# Mutating a minibinder against a Helicobacter YwqK family antitoxin

The target is a toxin-antitoxin system YwqK family antitoxin from Helicobacter.

Target sequence: MGFKKVKSKNAILSMILCSAASFSLLHADNLKECESEEDKKAGCIEKVYDDNGNLTMERPYKNGVLHGIGKMYYGSGILEAEMPVKNGKVEDIYKRYYESGSLSAEKAFKNGKAEGIGKQYYEDGNLGYEIPFKNDKREGVAKVYYPNGDIFAEIPYTNDKINGIVKFYDKGKKLVW

Starting binder: MKEHIELIKKAAKEQGVPSDVIDELMKEAVKLTGGEDREEVLLSFLINLYAKGISRKVVIKVYQEVVKNAN

Predicted starting complex, target first:
Amino acid sequence: MGFKKVKSKNAILSMILCSAASFSLLHADNLKECESEEDKKAGCIEKVYDDNGNLTMERPYKNGVLHGIGKMYYGSGILEAEMPVKNGKVEDIYKRYYESGSLSAEKAFKNGKAEGIGKQYYEDGNLGYEIPFKNDKREGVAKVYYPNGDIFAEIPYTNDKINGIVKFYDKGKKLVW
Amino acid sequence: MKEHIELIKKAAKEQGVPSDVIDELMKEAVKLTGGEDREEVLLSFLINLYAKGISRKVVIKVYQEVVKNAN
Repeated sequence: MGFKKVKSKNAILSMILCSAASFSLLHADNLKECESEEDKKAGCIEKVYDDNGNLTMERPYKNGVLHGIGKMYYGSGILEAEMPVKNGKVEDIYKRYYESGSLSAEKAFKNGKAEGIGKQYYEDGNLGYEIPFKNDKREGVAKVYYPNGDIFAEIPYTNDKINGIVKFYDKGKKLVW
Repeated sequence: MKEHIELIKKAAKEQGVPSDVIDELMKEAVKLTGGEDREEVLLSFLINLYAKGISRKVVIKVYQEVVKNAN
């Protein structure tokens, strides 16, 4: 019964994560599950399950608010998204993944607002598009790529709206309209 | 509110993209972007069309139709 409660592959991974070499990962995995509001003040992780019993979300708390890296899962158990939160606000790089496990999108945030470059990737890992954001709004030239990495389009944004000439490329030389 | 999704799908249908391909690729685009912002949905849908083998000319025409009809 004790061996059955410690699943062999998960237990081995947990023990590896508890090593001194994995100290930063240990901090992330060492949060107790939330059982009370007192736990949310001290630091805990809330696990959310669907009606079939599959884990769908992990929500870390500290000081009574969301704090840490939130995680979302596909029904298959594959990681779907990582949402870093500081003091209740999205911060740093929000990431999404294809069900194959490859990175599908990332978007930079500051104080809960998009700030920096948002990117989407093809499933093979090549860049699909990048969009500059400032204060939650598209601001600057978005770039769209063919799967081979050649530029397909440049789209000028100001305040979330196209403002200027959209340029299309064929093999990186001529505008195709 | 999903008017922009229907606009994009209509533009692709008018350019000869099969409806089952449109529905599949739009579902993926909405999943990746959240579905609320027209520009993000449109761009995600366009790269999905191209990745599926839809020609550059069709992809550009879909973009042009959506941008014209948004005004």

All structures and effects on binding here are computed predictions, not measurements.

## Serine 44 to leucine, arginine 56 to lysine

One would expect this candidate to bind more weakly than the starting design, which remains the running best. Binder Ser44 hydrogen bonds to target Gln120, and binder Arg56 lies against target Tyr146 while forming a salt bridge with Asp170. Leucine cannot make that hydrogen bond, but without a reliable model of the new complex, neither mutation can be singled out.

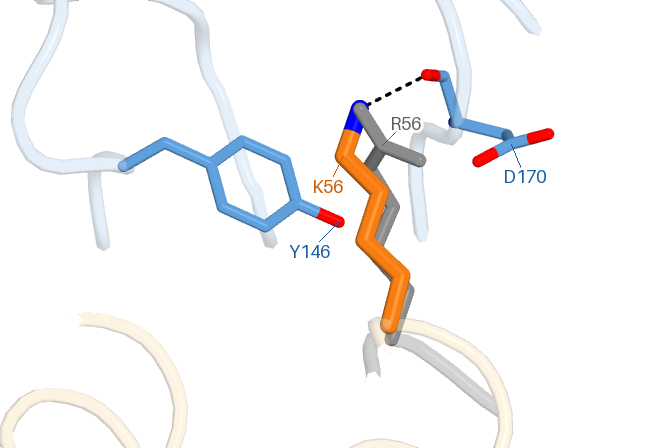
Arginine 56 to lysine near target Tyr146 and Asp170, with the old side chain gray, the new one orange and target residues blue. Throughout, dashed lines are the polar contacts of just the one model drawn; the description keeps to bonds found in a majority of the models.

## Glutamate 40 to valine, tyrosine 50 to glutamate

Introducing these mutations is predicted to leave binding about the same, so neither is kept. Binder position 40 trades a salt bridge with target Lys107 for packing against Tyr129. Binder Glu50 hydrogen bonds to target Tyr146 but gives up Pro147. The whole binder shifts, and gains and losses elsewhere may cancel.

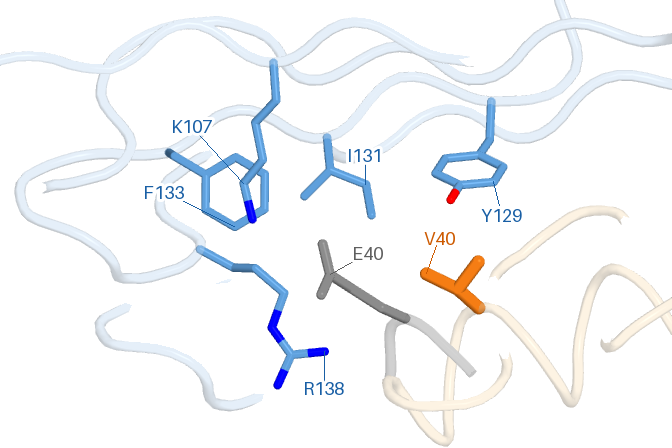
Glutamate 40 to valine, with target Lys107, Tyr129 and Arg138.

## Glutamate 28 to serine, tyrosine 63 to arginine

Predicted affinity worsens with this pair, and the binder's placement becomes uncertain. Binder Glu28 only grazes target Tyr98, whereas binder Tyr63 rests on target Ile155, Val166 and Phe168. Putting a charge on that hydrophobic patch is the likelier problem.

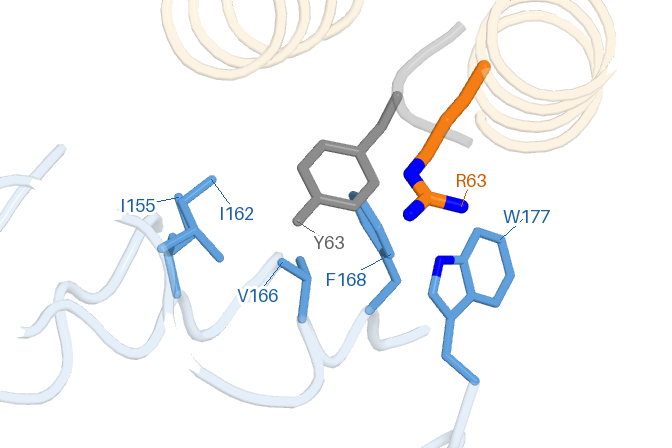
Tyrosine 63 to arginine, with target Ile155, Val166 and Phe168.

## Glutamate 28 to valine, serine 44 to asparagine

Compared with the running best, this candidate is expected to bind more weakly. Asparagine is polar but larger than serine, so it may not fit where binder Ser44 meets target Gln120. No dependable structure emerges to check this, and position 28 could also contribute.

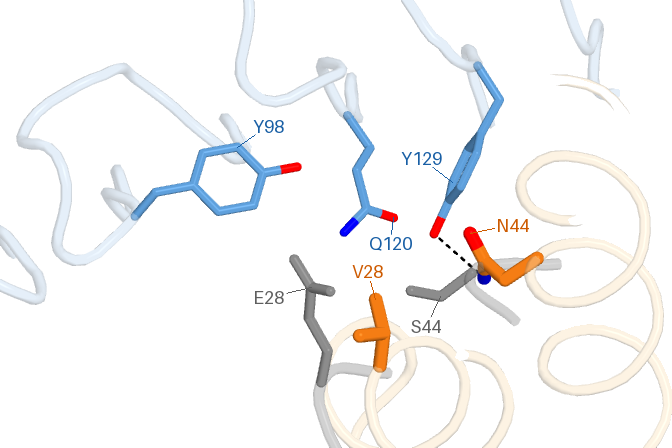
Serine 44 to asparagine and glutamate 28 to valine, with target Tyr98, Gln120 and Tyr129.

## Lysine 31 to glutamine, valine 67 to alanine

These mutations leave modelled binding intact and are not carried forward. Binder Gln31 leans on target Tyr74 as lysine does and shows a backbone hydrogen bond to Arg96. Binder Ala67 gives up only a glancing contact with target Ile162.

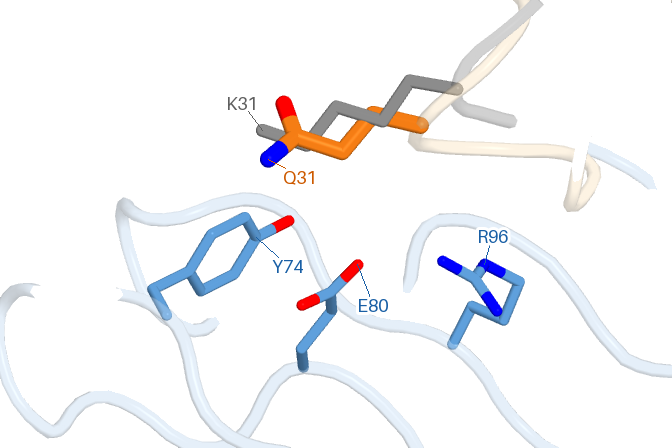
Lysine 31 to glutamine, with target Tyr74, Glu80 and Arg96.

## Lysine 31 to arginine, asparagine 48 to arginine

Predicted affinity improves greatly, making this the running best. Binder Arg31 keeps the packing on target Tyr74 and adds a hydrogen bond to it, plus a backbone bond to Arg96. Where binder Asn48 hardly reaches target Gln120, Arg48 hydrogen bonds to both Gln120 and Tyr98.

Arginine's long reach and hydrogen-donating tip plausibly suit these tyrosine hydroxyls and the glutamine amide, outweighing the lost contact between binder Leu43 and target Ile155. The mutations arrive together, so the credit cannot be divided.

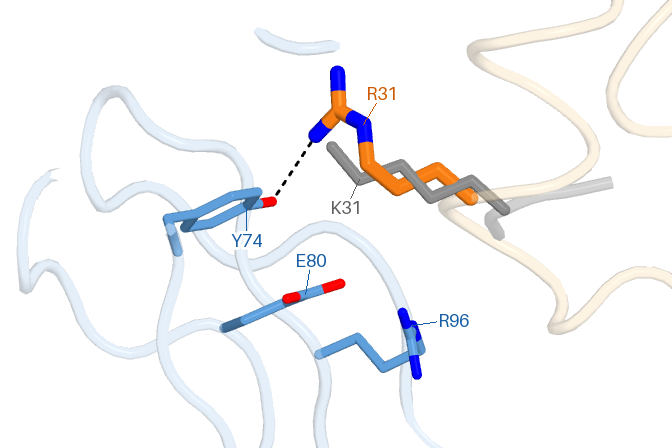
Lysine 31 to arginine, with target Tyr74, Glu80 and Arg96.

## Leucine 43 to isoleucine, isoleucine 47 to valine

One would expect far weaker binding from this candidate, which cannot be placed on the target with confidence. In the running best, binder Leu43 sits on target Tyr129, Ile131 and Val144, and binder Ile47 on target Tyr122, Gly128 and Tyr129. Both replacements are still hydrophobic, suggesting that exact shape matters against these strands.

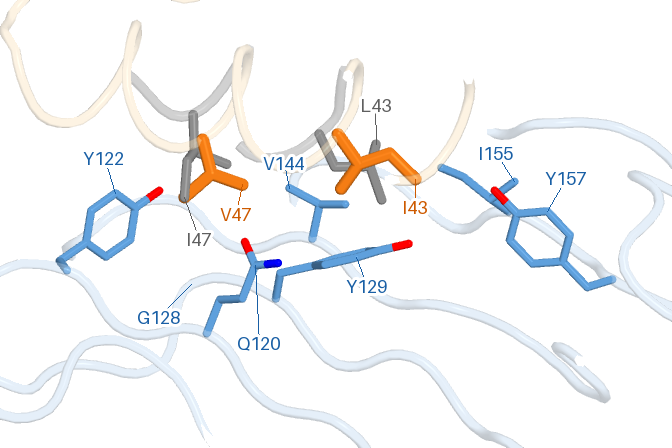
Isoleucine 47 to valine and leucine 43 to isoleucine, with target Tyr122, Gly128, Tyr129 and Val144.

## Arginine 31 to lysine, glutamate 39 to glutamine

Introducing this pair is predicted to lower binding. Binder Lys31 still touches target Tyr74 but no longer hydrogen bonds to it. Binder Gln39 keeps its hydrogen bond to target Tyr157, but stops packing on it and removes a negative charge beside Arg138. Either loss could matter.

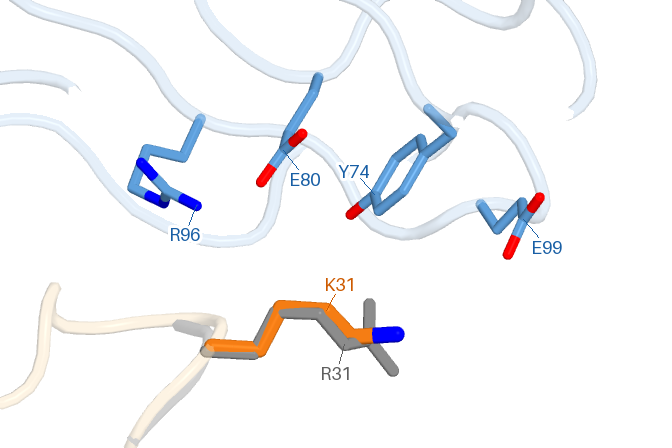
Arginine 31 to lysine, with target Tyr74, Glu80, Arg96 and Glu99.

## Leucine 32 to phenylalanine, aspartate 37 to isoleucine

Computed affinity worsens sharply. Ile37, in a binder loop, cannot keep aspartate's salt bridge with target Arg138. Binder Phe32 stays on target Tyr98 but exchanges Gln120 for Ser104. The hydrogen bonds to target Tyr74 and Tyr157 also disappear, so the disturbance seems to spread to neighbouring positions.

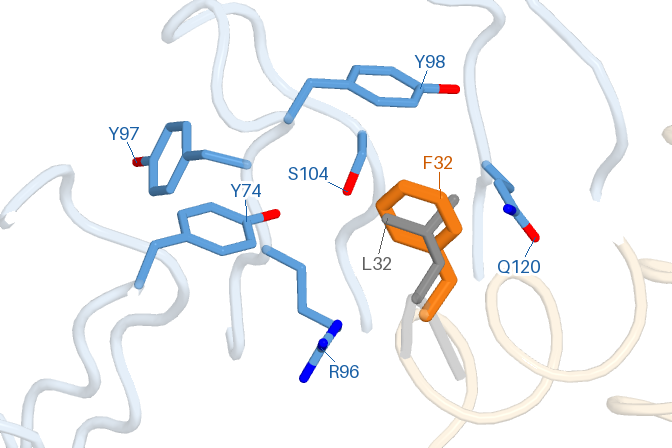
Leucine 32 to phenylalanine, with target Tyr98, Ser104 and Gln120.

## Aspartate 37 to tyrosine, alanine 51 to glycine

This candidate is expected to bind much more weakly than the running best. Binder position 37 again loses target Arg138, although binder Glu39 picks up a salt bridge to it. Glycine removes the methyl group resting on target Tyr122 and may also destabilize the binder's third helix.

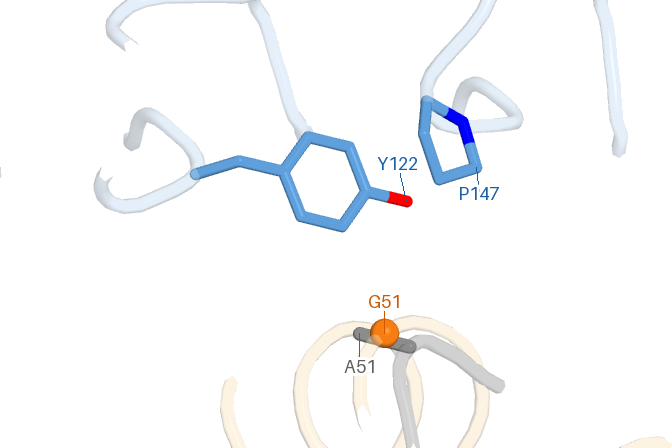
Alanine 51 to glycine, with target Tyr122 and Pro147.

## Threonine 33 to tryptophan, isoleucine 47 to arginine

These mutations lower predicted binding steeply and leave no trustworthy bound structure. Binder Thr33 only brushes target Gln120 and Tyr129, but tryptophan could crowd them. Binder Arg47 would put a long, charged side chain where isoleucine fits over target Gly128, probably a poor match.

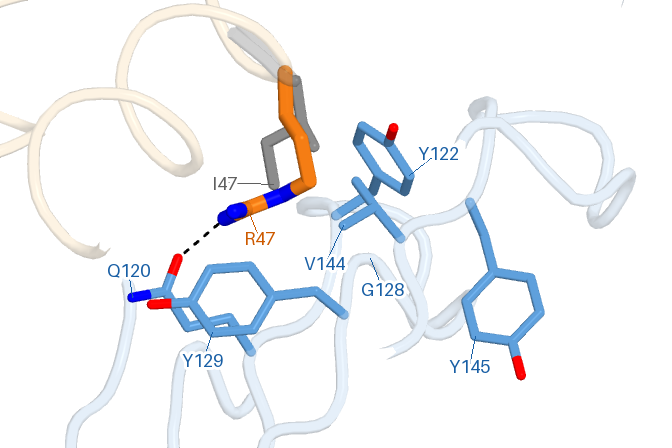
Isoleucine 47 to arginine, with target Tyr122, Gly128 and Tyr129.

## Arginine 31 to lysine, serine 44 to alanine

Modelled affinity falls. Binder Lys31 again lacks the hydrogen bond to target Tyr74, and binder Ala44 has no hydroxyl for target Gln120. Both candidates that restore lysine do worse, which points toward arginine, though each carries another mutation.

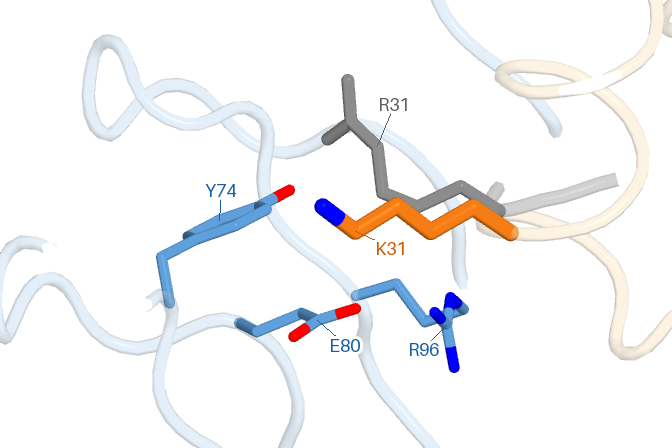
Arginine 31 to lysine, with target Tyr74, Glu80 and Arg96.

## Alanine 51 to leucine, isoleucine 60 to tyrosine

One would expect weaker binding here than with the running best. Binder Leu51 adds contact with target Pro147, and binder Tyr60 trades target Phe152 for Trp177. Meanwhile, binder Arg48 loses its hydrogen bonds to target Tyr98 and Gln120, so the added bulk may disturb the fit elsewhere.

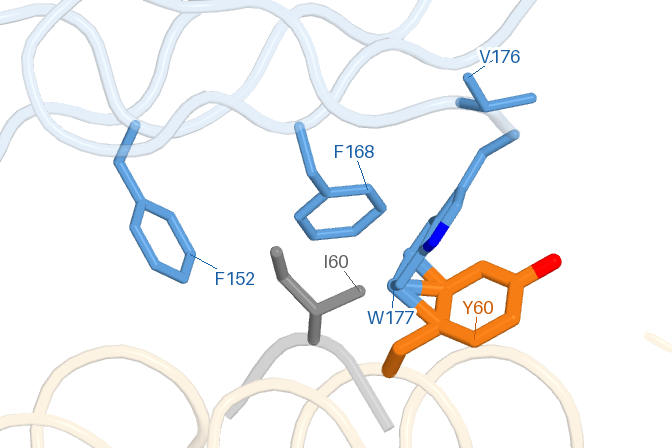
Isoleucine 60 to tyrosine, with target Phe152, Phe168 and Trp177.

## Glutamate 40 to aspartate, tyrosine 50 to leucine

Introducing this pair is predicted to raise binding substantially, and both mutations join the running best. The shorter acid at binder position 40 moves its salt bridge from target Lys107 to Arg138. Binder Leu50 retains target Tyr146 and Pro147 while adding Phe152, and binder Ile47 gains contact with target Gln120. Leucine may nestle among these rings better than tyrosine, but its effect cannot be separated from the new charge pairing.

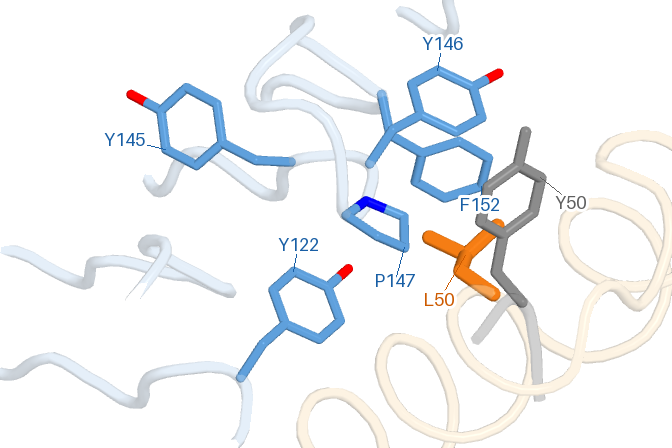
Tyrosine 50 to leucine, with target Tyr146, Pro147 and Phe152.

## Leucine 50 to methionine, glutamine 64 to methionine

Predicted affinity is maintained, and the running best stands. Binder Met50 touches the same target residues as leucine, suggesting that either side chain serves. Binder Met64 settles on target Phe168, while binder Ile47 loses target Gln120.

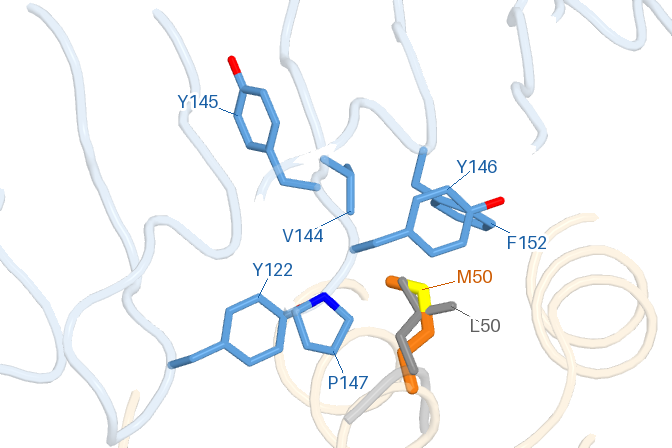
Leucine 50 to methionine, with target Tyr146, Pro147 and Phe152.

## Glutamate 39 to lysine, arginine 56 to alanine

This candidate is expected to bind about as tightly as the running best and is not adopted. Binder Ala56 still touches target Tyr146 but loses the salt bridge to Asp170. Binder Lys39 forms one with target Asp160 and hydrogen bonds to the backbone of Asp136, possibly compensating.

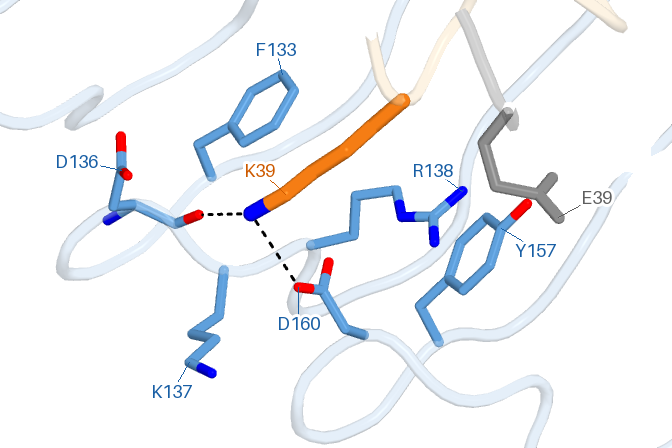
Glutamate 39 to lysine, with target Asp136, Arg138, Tyr157 and Asp160.

## What this target wants from a binder

The best design overall carries lysine 31 to arginine, glutamate 40 to aspartate, asparagine 48 to arginine and tyrosine 50 to leucine. It is predicted to bind far better than the start, with a confidently modelled interface.

Final binder: MKEHIELIKKAAKEQGVPSDVIDELMKEAVRLTGGEDREDVLLSFLIRLLAKGISRKVVIKVYQEVVKNAN

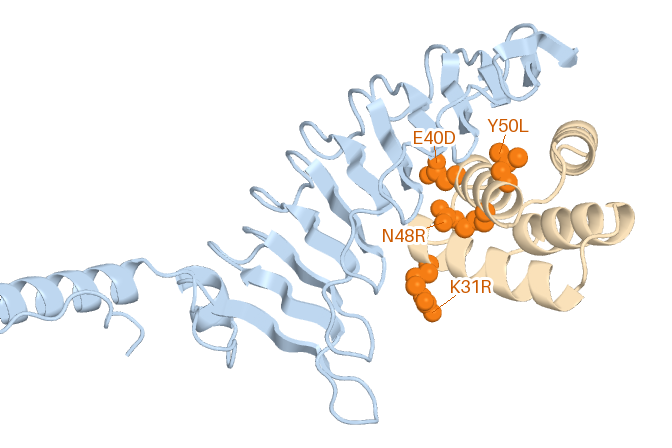
The final complex, with the target pale blue, the binder pale orange and side chains that differ from the start as orange spheres.

The predictions favor a closely fitted hydrophobic face against the target's strands. On the binder's third helix, that means Leu43, Ile47, a small Ala51, and leucine or methionine at 50. On its fourth, Val59, Ile60 and Tyr63 cover the patch around target Phe152 and Phe168.

Around that face, they favor specific polar partners. Binder Ser44 and Arg48 hydrogen bond to target Gln120, with the arginine also reaching Tyr98, and binder Asp37 and Asp40 pair with target Arg138. Binder Arg31 is favored beside target Tyr74, although their hydrogen bond does not appear in the final model. Binder positions 39, 56, 64 and 67 look more tolerant.

Because every candidate changes two residues, the warnings are inferences. In the binder, the predictions argue against arginine at 47 or 63, reshaping 43 and 47 together, enlarging 51 and 60 together, and replacing Asp37 or Ser44.